Mutating an antibody against a Mobiluncus DUF2241 protein

An arginine on a strand of the target met two glutamates, one from each chain of an antibody. That target was a DUF2241 domain-containing protein from Mobiluncus, and the binder was an Fv. All structures and effects described here came from computation, not from experiment.

The target sequence: MSENATYEQMLAQINPRIGVEYVFASVTQLPPDVEPVALIREPEGITIGVTLEEAARAGLSTADPYTIITLSAPGSLDVVGLNSGIAQVLSSRSIPANIFSGIYHTHIFVPSKLANDAKAVLEDVSGQAKAWLDM

The starting antibody: VH: EVQLVQSGAEVKKPGESLKISCKGSGYTFTIYWIGWVRQMPGKGLEWMGMINPAFSDTYYSEKFKVQVTISADKSISTAYLQWSSLKASDTAMYYCARGLDGGDEVLEYWGQGTLVTVSS VL: DIVMTQTPLSLSVTPGQPASISCRSSQSFPQLLEYPELHWYLQKPGQSPQLLIYEASKRASGVPDRFSGSGSGTDFTLKISRVEAEDVGVYYCMQTDQLPHTFGQGTKVEIK

Backbone model:
């Protein structure tokens, strides 16, 4: 399978699904009673992604929420080209994206105001990929 | 129309090998995952595992991981379920099913089933 | 593994009467996605399973509107507003929130 055919095959299977909202914050220690969807330890603190409800309980800002978009197609950490392709199509529409590749799914966090636009863009490129593979 | 057509019923003895098939038609085979589901006589449904035929990515329920092999030949739009050494406890109906979209979460189309009987 | 427990395991219904089937998961389904990953299937006698409801409440193509699904967290329900003779069979719930995907043990629906 050529590099382009592999990429189109991956796009055909992404099946983007909108989830709930999160905020990202830096904390010095993990607050009690939160279960971050994402956690990165940095020298300056711990970056966490938590739900709006969790953020409110923990006294964290709930401004500027992000919505998770979860893909069905490959969550492998060794996927090549998919993340750059997703980032490129979203950036061409001025949609910022944080891409987290889990073992089972790839998750994309976009500003909540742009979540429906992001999903529509991903569905459109997925539909084009399906049509191309049908040729 | 989307169809999954499975190979015919099998009567086997313990220790024999077996490979059953599931042929997809009416859609682009490589866009969808294929799942396998077991139903022992008089029992409920059990998810066995799944395959993405485009890349041969295969996932198993831990219960079945060493007992069966799931594979696909995308050039003939066919998925397979295979045993290297059958046991009497493998007697069951086996279904293949296709996911709704690019995932396997919702099993939208089902094969007719393949009855496998293993007895001495 | 997530265990899905269906109640009742067997149900005899007079034609035209409602029926309700419960499915409870051993773990809460966190609402990370817009809809819960809980699906319902019907296996009519001698047939393959068929999809009825997906994502807790969405009817599959061709499924009559007398079938409805609801629920969240650990508790999900399938309702048939008026049972017809063609509705006999075994109903299964299935979760796909976590691997391995798991089915409930089934609810057999019969006509009195």
């Amino acid at each position: 399978m050529s590099e382009n055919a592999t990429y189109e095959q991956m796009l055909a299977q992404i099946n983007p699904r909108i989830g709930v909202e999160y905020v990202f914050a830096s904390v010095t220690q993990l607050p009690p009673d939160v279960e971050p969807v994402a956690l990165i330890r940095e020298p300056e603190g711990i970056t966490i992604g938590v739900t709006l409800e969790e953020a409110a309980r923990a006294g964290l800002s709930t401004a500027d929420p992000y919505t998770i978009i979860t893909l069905s197609a490959p969550g492998s950490l060794d996927v090549v080209g998919l993340n750059s392709g997703i980032a490129q199509v979203l950036s061409s529409r001025s949609i910022p994206a944080n891409i987290f590749s889990g073992i089972y799914h790839t998750h994309i966090f976009v500003p909540s105001k742009l979540a429906n636009d992001a999903k529509a863009v991903l569905e459109d490129v997925s539909g084009q990929a399906k049509a191309w593979l049908d040729m | 129309e989307v169809q999954l057509v499975q190979s015919g019923a099998e009567v086997k003895k313990p220790g024999e090998s077996l490979k059953i098939s599931c042929k997809g038609s009416g859609y682009t085979f490589t866009i969808y995952w294929i799942g396998w589901v077991r139903q022992m006589p008089g029992k409920g449904l059990e998810w066995m595992g799944m395959i993405n035929p485009a890349f041969s990515d295969t996932y198993y329920s831990e219960k079945f991981k060493v007992q069966v092999t799931i594979s696909a030949d995308k050039s003939i739009s066919t998925a397979y379920l295979q045993w290297s050494s059958l046991k009497a406890s493998d007697t069951a109906m086996y279904y293949c099913a296709r996911g709704l979209d690019g995932g396997d979460e919702v099993l939208e189309y089902w094969g007719q089933g393949t009855l496998v009987t293993v007895s001495s | 593994d997530i265990v899905m427990t269906q109640t009742p395991l067997s149900l005899s219904v007079t034609p035209g009467q409602p029926a309700s089937i419960s499915c409870r998961s051993s773990q809460s389904f966190p609402q990370l996605l817009e809809y819960p990953e809980l699906h319902w299937y019907l296996q009519k006698p001698g047939q393959s399973p068929q999809l009825l409801i997906y994502e807790a409440s969405k009817r599959a193509s061709g499924v009559p509107d007398r079938f409805s699904g609801s629920g969240s967290g650990t508790d999900f329900t399938l309702k048939i507003s008026r049972v017809e003779a063609e509705d006999v069979g075994v109903y299964y719930c299935m979760q796909t929130d976590q691997l391995p995907h798991t089915f409930g043990q089934g609810t057999k629906v019969e006509i009195k």

Heavy and light chain residues carry the prefixes H: and L:, and target residues have none. Numbering runs sequentially along each chain, not by an antibody scheme.

At the start, CDR-H1 and CDR-H2 lay against the target helix bearing Gln9 and Gln13. CDR-L1 made backbone hydrogen bonds with Ile18 and Val20, while H:Glu105 and L:Glu37 formed salt bridges with that arginine, Arg17. Each variant was compared with the best design so far, which we'll call the template.

Let's talk about H:I31Q, in CDR-H1. It was predicted to hurt binding badly. The isoleucine had packed against Ala12 and Lys130, with its backbone hydrogen-bonded to Gln13. The variant could not be placed reliably, so we can only infer that a polar amide suited this spot poorly.

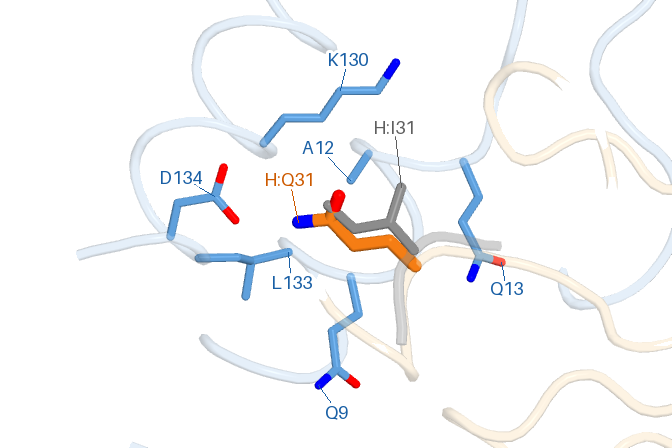
H:I31Q is shown with the old side chain in gray, the new one in orange and target residues, including Ala12, Gln13 and Lys130, in blue. The close-ups each come from a single predicted structure, whose polar contacts are dashed; the text goes by what most predictions agree on, which may be fewer bonds.

For variant H:A54V, in CDR-H2, predicted affinity was far lower than the template's. The alanine's methyl group had rested on Gln9. No dependable pose emerged with valine, whose branched side chain may have crowded the helix.

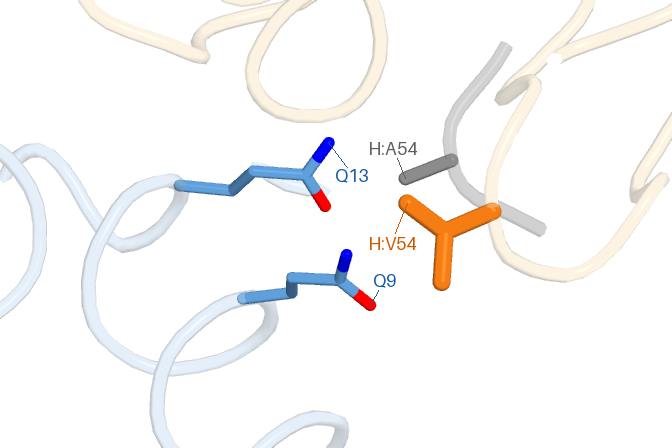
H:A54V is shown with Gln9 and Gln13.

With H:F55Y, the antibody was expected to bind worse. This CDR-H2 phenylalanine had lain against Thr6, Gln9 and Met10. The variant's placement was uncertain, leaving the cost of the added hydroxyl unexplained.

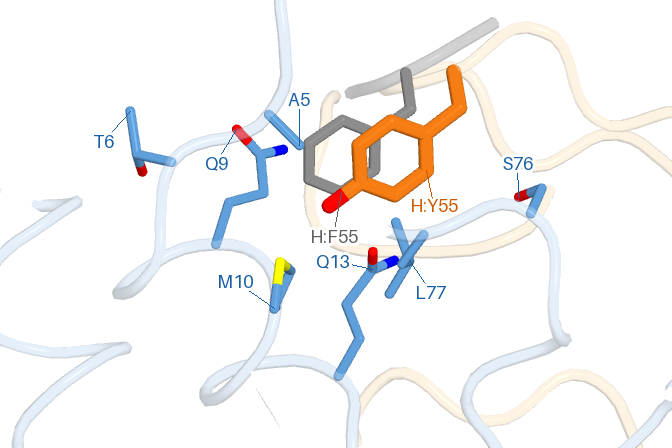
H:F55Y is shown with Thr6, Gln9, Met10 and Gln13.

The computed effect of H:N52P on binding was strongly detrimental. The asparagine, also in CDR-H2, had hydrogen-bonded to Gln13. Proline has no side-chain group for that bond and might have distorted the loop, though there was no trustworthy pose to check.

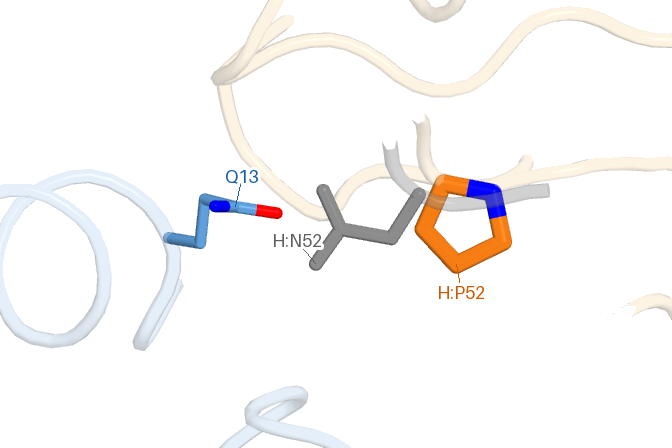
H:N52P is shown with Gln13.

The H:F55I variant was modelled as engaging the target less strongly than the template did. Its pose was unresolved, but a branched aliphatic group may have been a poor substitute for a flat ring along Thr6, Gln9 and Met10.

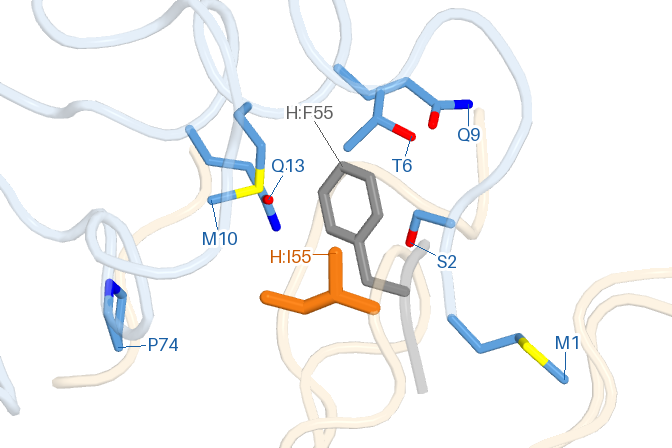
H:F55I is shown with Thr6, Gln9, Met10 and Pro74.

H:N52L made the antibody a much looser binder in the prediction, and no reliable complex emerged. Leucine is roughly asparagine's shape, but its side chain cannot hydrogen-bond to Gln13. Together with proline, it suggested that the amide mattered.

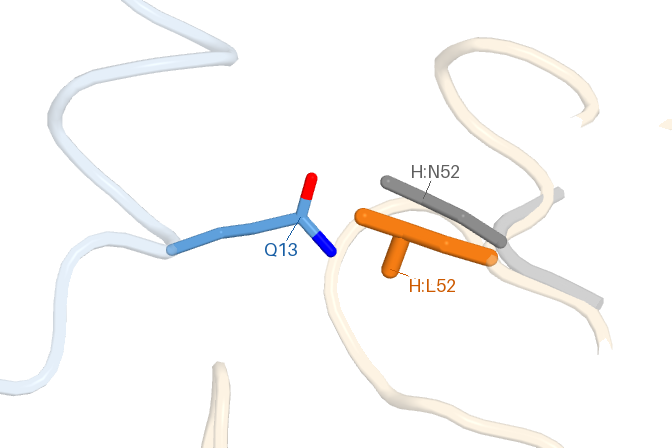
H:N52L, laid onto the earlier design's pose, is shown with Gln13.

Let's turn to H:G102P, in CDR-H3. It was predicted to help binding and became the template. Glycine had only grazed Gln13 and Asn15, whereas proline packed against Gln13 and Lys130. H:Ile31 meanwhile traded its Lys130 contact and its backbone bond to Gln13 for packing on Gln9 and Gln13. The ring plausibly added contact surface and stiffened the loop.

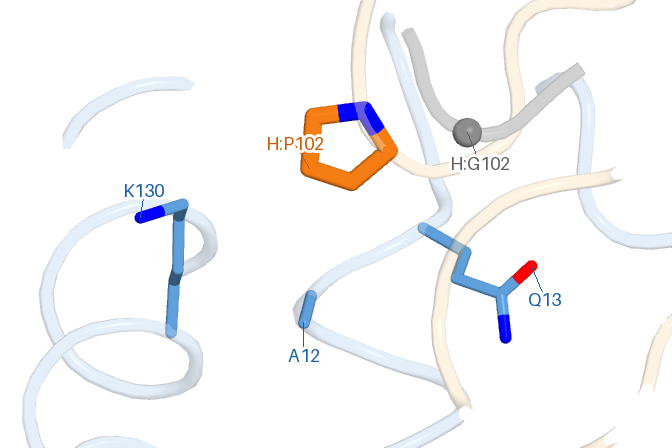
H:G102P is shown with Ala12, Gln13 and Lys130.

For variant H:G103Y, computed affinity fell far below the new template's. This next glycine had lightly brushed Gln13, Asn15 and Ser72. Tyrosine gave no convincing pose, perhaps because the ring lacked room or the loop needed glycine's flexibility.

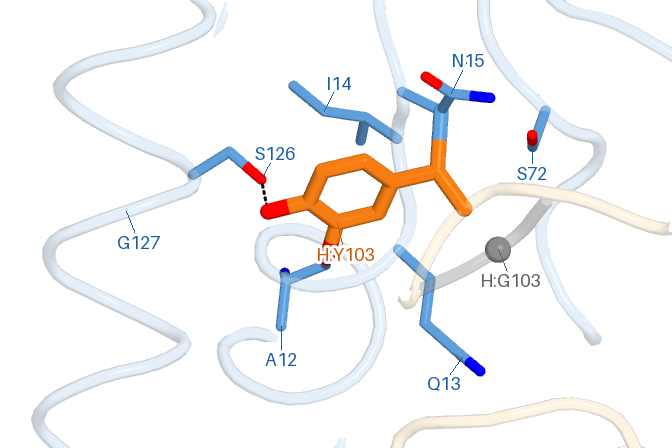
H:G103Y is shown with Gln13, Asn15 and Ser72.

With H:F55Y made on the proline-bearing template, the antibody was expected to bind better, and the mutation was carried forward. Phenylalanine had contacted Gln9 and Met10, while tyrosine reached Ala5, Met10, Gln13 and Pro74. The same mutation had hurt earlier, and only H:G102P separated the two backgrounds. The proline may have shifted the fit around Gln13 enough to accommodate the longer side chain.

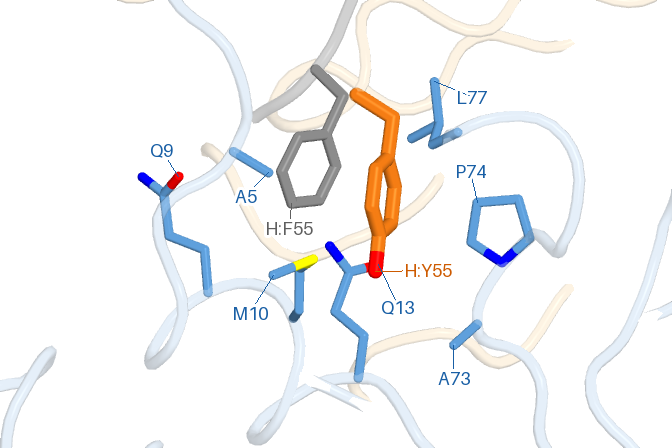
H:F55Y is shown with Ala5, Met10, Gln13 and Pro74.

The modelled effect of H:D104G on binding was severely detrimental. This CDR-H3 aspartate had only skirted Asn15 and Arg17, and glycine kept a faint touch on Asn15. Elsewhere, H:Ile31 lost Gln9 and Leu133 but regained Lys130 and its backbone bond to Gln13, while H:Tyr55 exchanged Ala5 packing for a hydrogen bond to the Met10 backbone. These trades did not explain so large a drop; possibly the loop became too mobile.

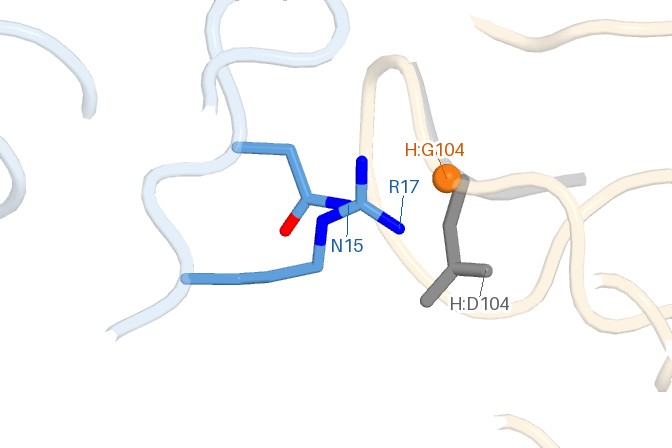
H:D104G is shown with Asn15 and Arg17.

The L:L99W variant was predicted to engage the target about as strongly as the template, which stayed in place. In CDR-L3, tryptophan packed against Tyr104, which leucine by then scarcely reached. L:Leu33 gained packing on Arg17, but L:Glu55 lost a salt bridge to it, so the changes may have cancelled.

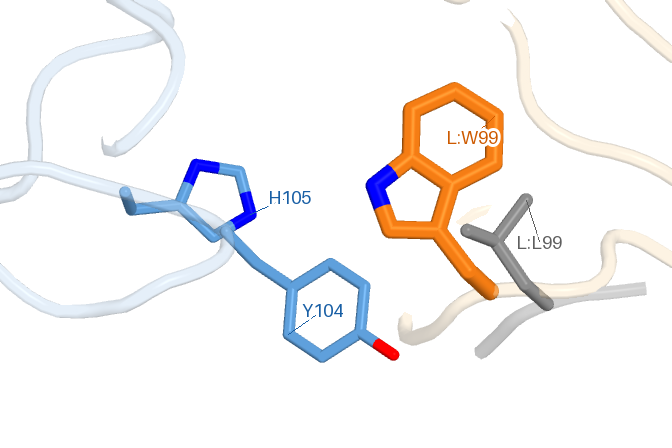
L:L99W is shown with Tyr104 and His105.

L:Q31P, as modelled, made the binder neither appreciably tighter nor looser, and was not kept. This CDR-L1 glutamine had just brushed Val20, and proline touched Val20 and Tyr22 as lightly. Neither side chain seemed to contribute much.

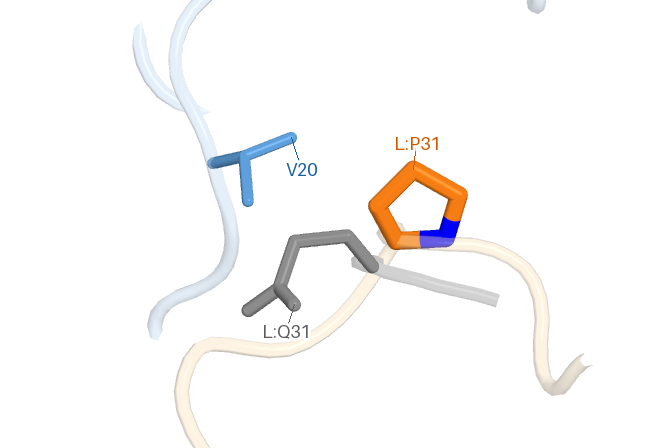
L:Q31P is shown with Val20.

Let's consider H:A54G. It was predicted to hurt binding. Alanine's packing on Gln9 gave way to glancing contacts with Glu3, Asn4, Ala5 and Gln9. H:Trp33 picked up Pro74, but H:Ile31 lost Leu133 and L:Glu55 lost its bridge to Arg17. Given the earlier valine result, a single methyl group looked like the best fit.

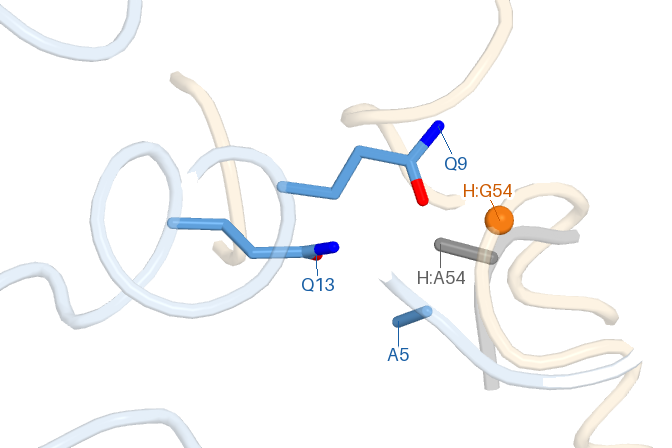
H:A54G is shown with Ala5, Gln9 and Gln13.

For variant H:I31L, predicted affinity was lower than the template's. Isoleucine had nestled against Gln9, Ala12, Gln13 and Leu133, all of which leucine merely skimmed. A new backbone bond from H:Thr30 to Gln13 and packing of L:Leu33 on Arg17 did not compensate. The two side chains are isomers, so shape apparently mattered beyond hydrophobicity.

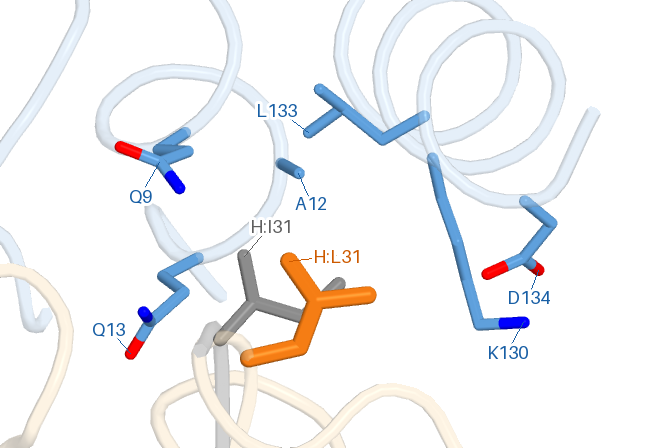
H:I31L is shown with Gln9, Ala12, Gln13 and Leu133.

With L:L32W, the antibody was expected to bind about equally well, and the template stood. Both residues made the same backbone-to-backbone hydrogen bond with Val20, which probably explains why the side chain mattered little.

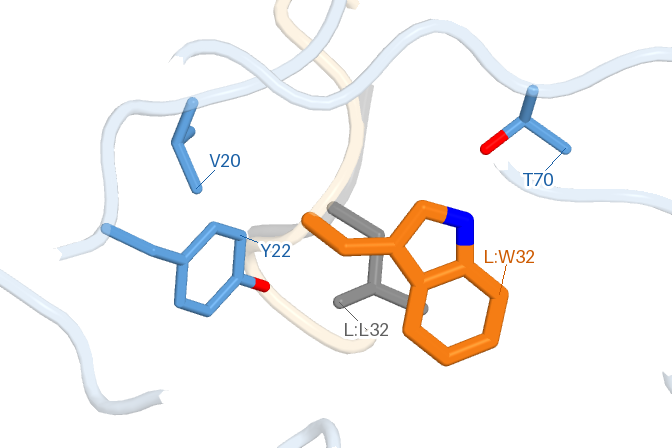
L:L32W is shown with Val20, Tyr22 and Thr70.

The computed effect of H:T28S on binding was detrimental. Serine preserved this CDR-H1 position's hydrogen bond to Asp134, and L:Leu33 gained packing on Arg17, so the contacts did not account for the loss.

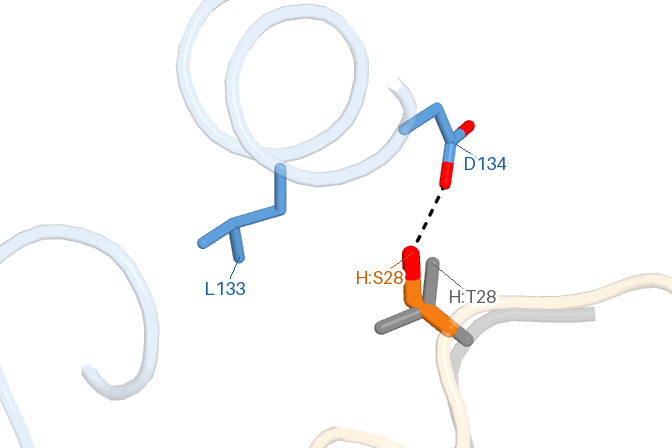
H:T28S is shown with Leu133 and Asp134.

The H:D57V variant was predicted to engage the target more strongly than the template, and replaced it. This CDR-H2 aspartate had hardly touched Pro74, and valine made no lasting target contact. Yet H:Trp33 and H:Asn52 now packed against Pro74, and H:Tyr55 against Ala73, while H:Tyr55 lost Ala5 and H:Gly103 lost a backbone bond to Ser72. The benefit seemed indirect: removing the charge may have let the neighbors settle onto this nonpolar stretch of the target.

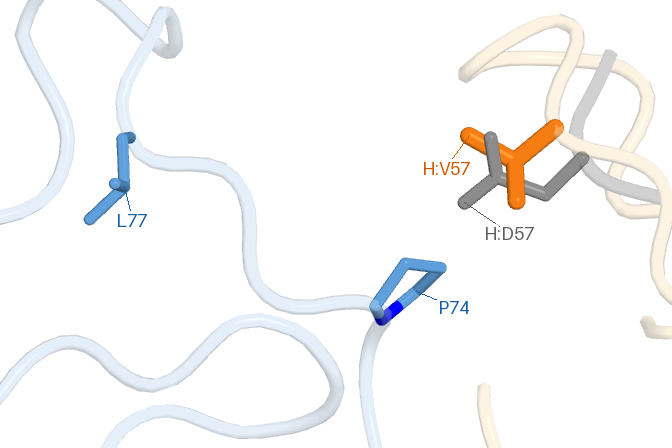
H:D57V is shown with Pro74 and Leu77.

That variant was the best overall, combining H:G102P, H:F55Y and H:D57V. Its predicted binding was far better than the starting antibody's, with moderate confidence in the modelled interface.

The final antibody: VH: EVQLVQSGAEVKKPGESLKISCKGSGYTFTIYWIGWVRQMPGKGLEWMGMINPAYSVTYYSEKFKVQVTISADKSISTAYLQWSSLKASDTAMYYCARGLDPGDEVLEYWGQGTLVTVSS VL: DIVMTQTPLSLSVTPGQPASISCRSSQSFPQLLEYPELHWYLQKPGQSPQLLIYEASKRASGVPDRFSGSGSGTDFTLKISRVEAEDVGVYYCMQTDQLPHTFGQGTKVEIK

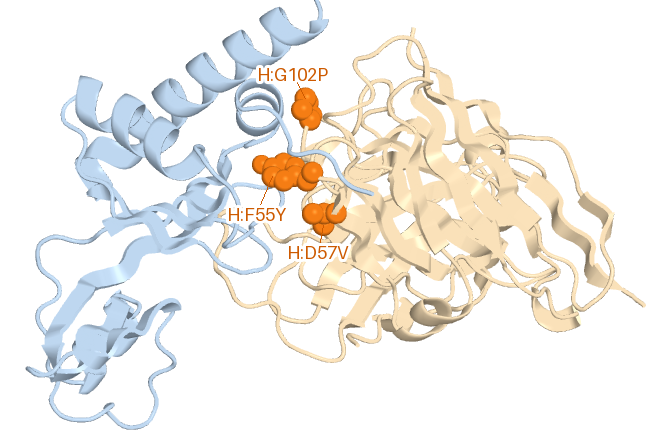
The whole final complex is shown with the target in pale blue, the antibody in pale orange and the side chains that differ from the start as orange spheres.

So what did this target want? The predictions favored a close heavy-chain fit around Gln9 and Gln13: isoleucine's branching at H:31, a hydrogen-bonding amide at H:52, a lone methyl at H:54 and proline at H:102. Once that proline was present, they preferred tyrosine at H:55, and valine over aspartate at H:57 brought more packing around Ala73 and Pro74. Threonine at H:28 was the preferred partner for Asp134.

The light chain supplied backbone bonds from L:Leu32 and L:Glu34 to Val20 and Ile18, and acidic partners for Arg17 in L:Glu37 and L:Glu55, though those glutamates were never mutated. It tolerated the changes tried at L:31, L:32 and L:99 without gaining from them. The predictions argued against resizing H:Ala54, removing the amide of H:Asn52 or the ring at H:55, putting bulk at H:Gly103 or glycine at H:Asp104, and making even conservative swaps at H:Thr28 and H:Ile31.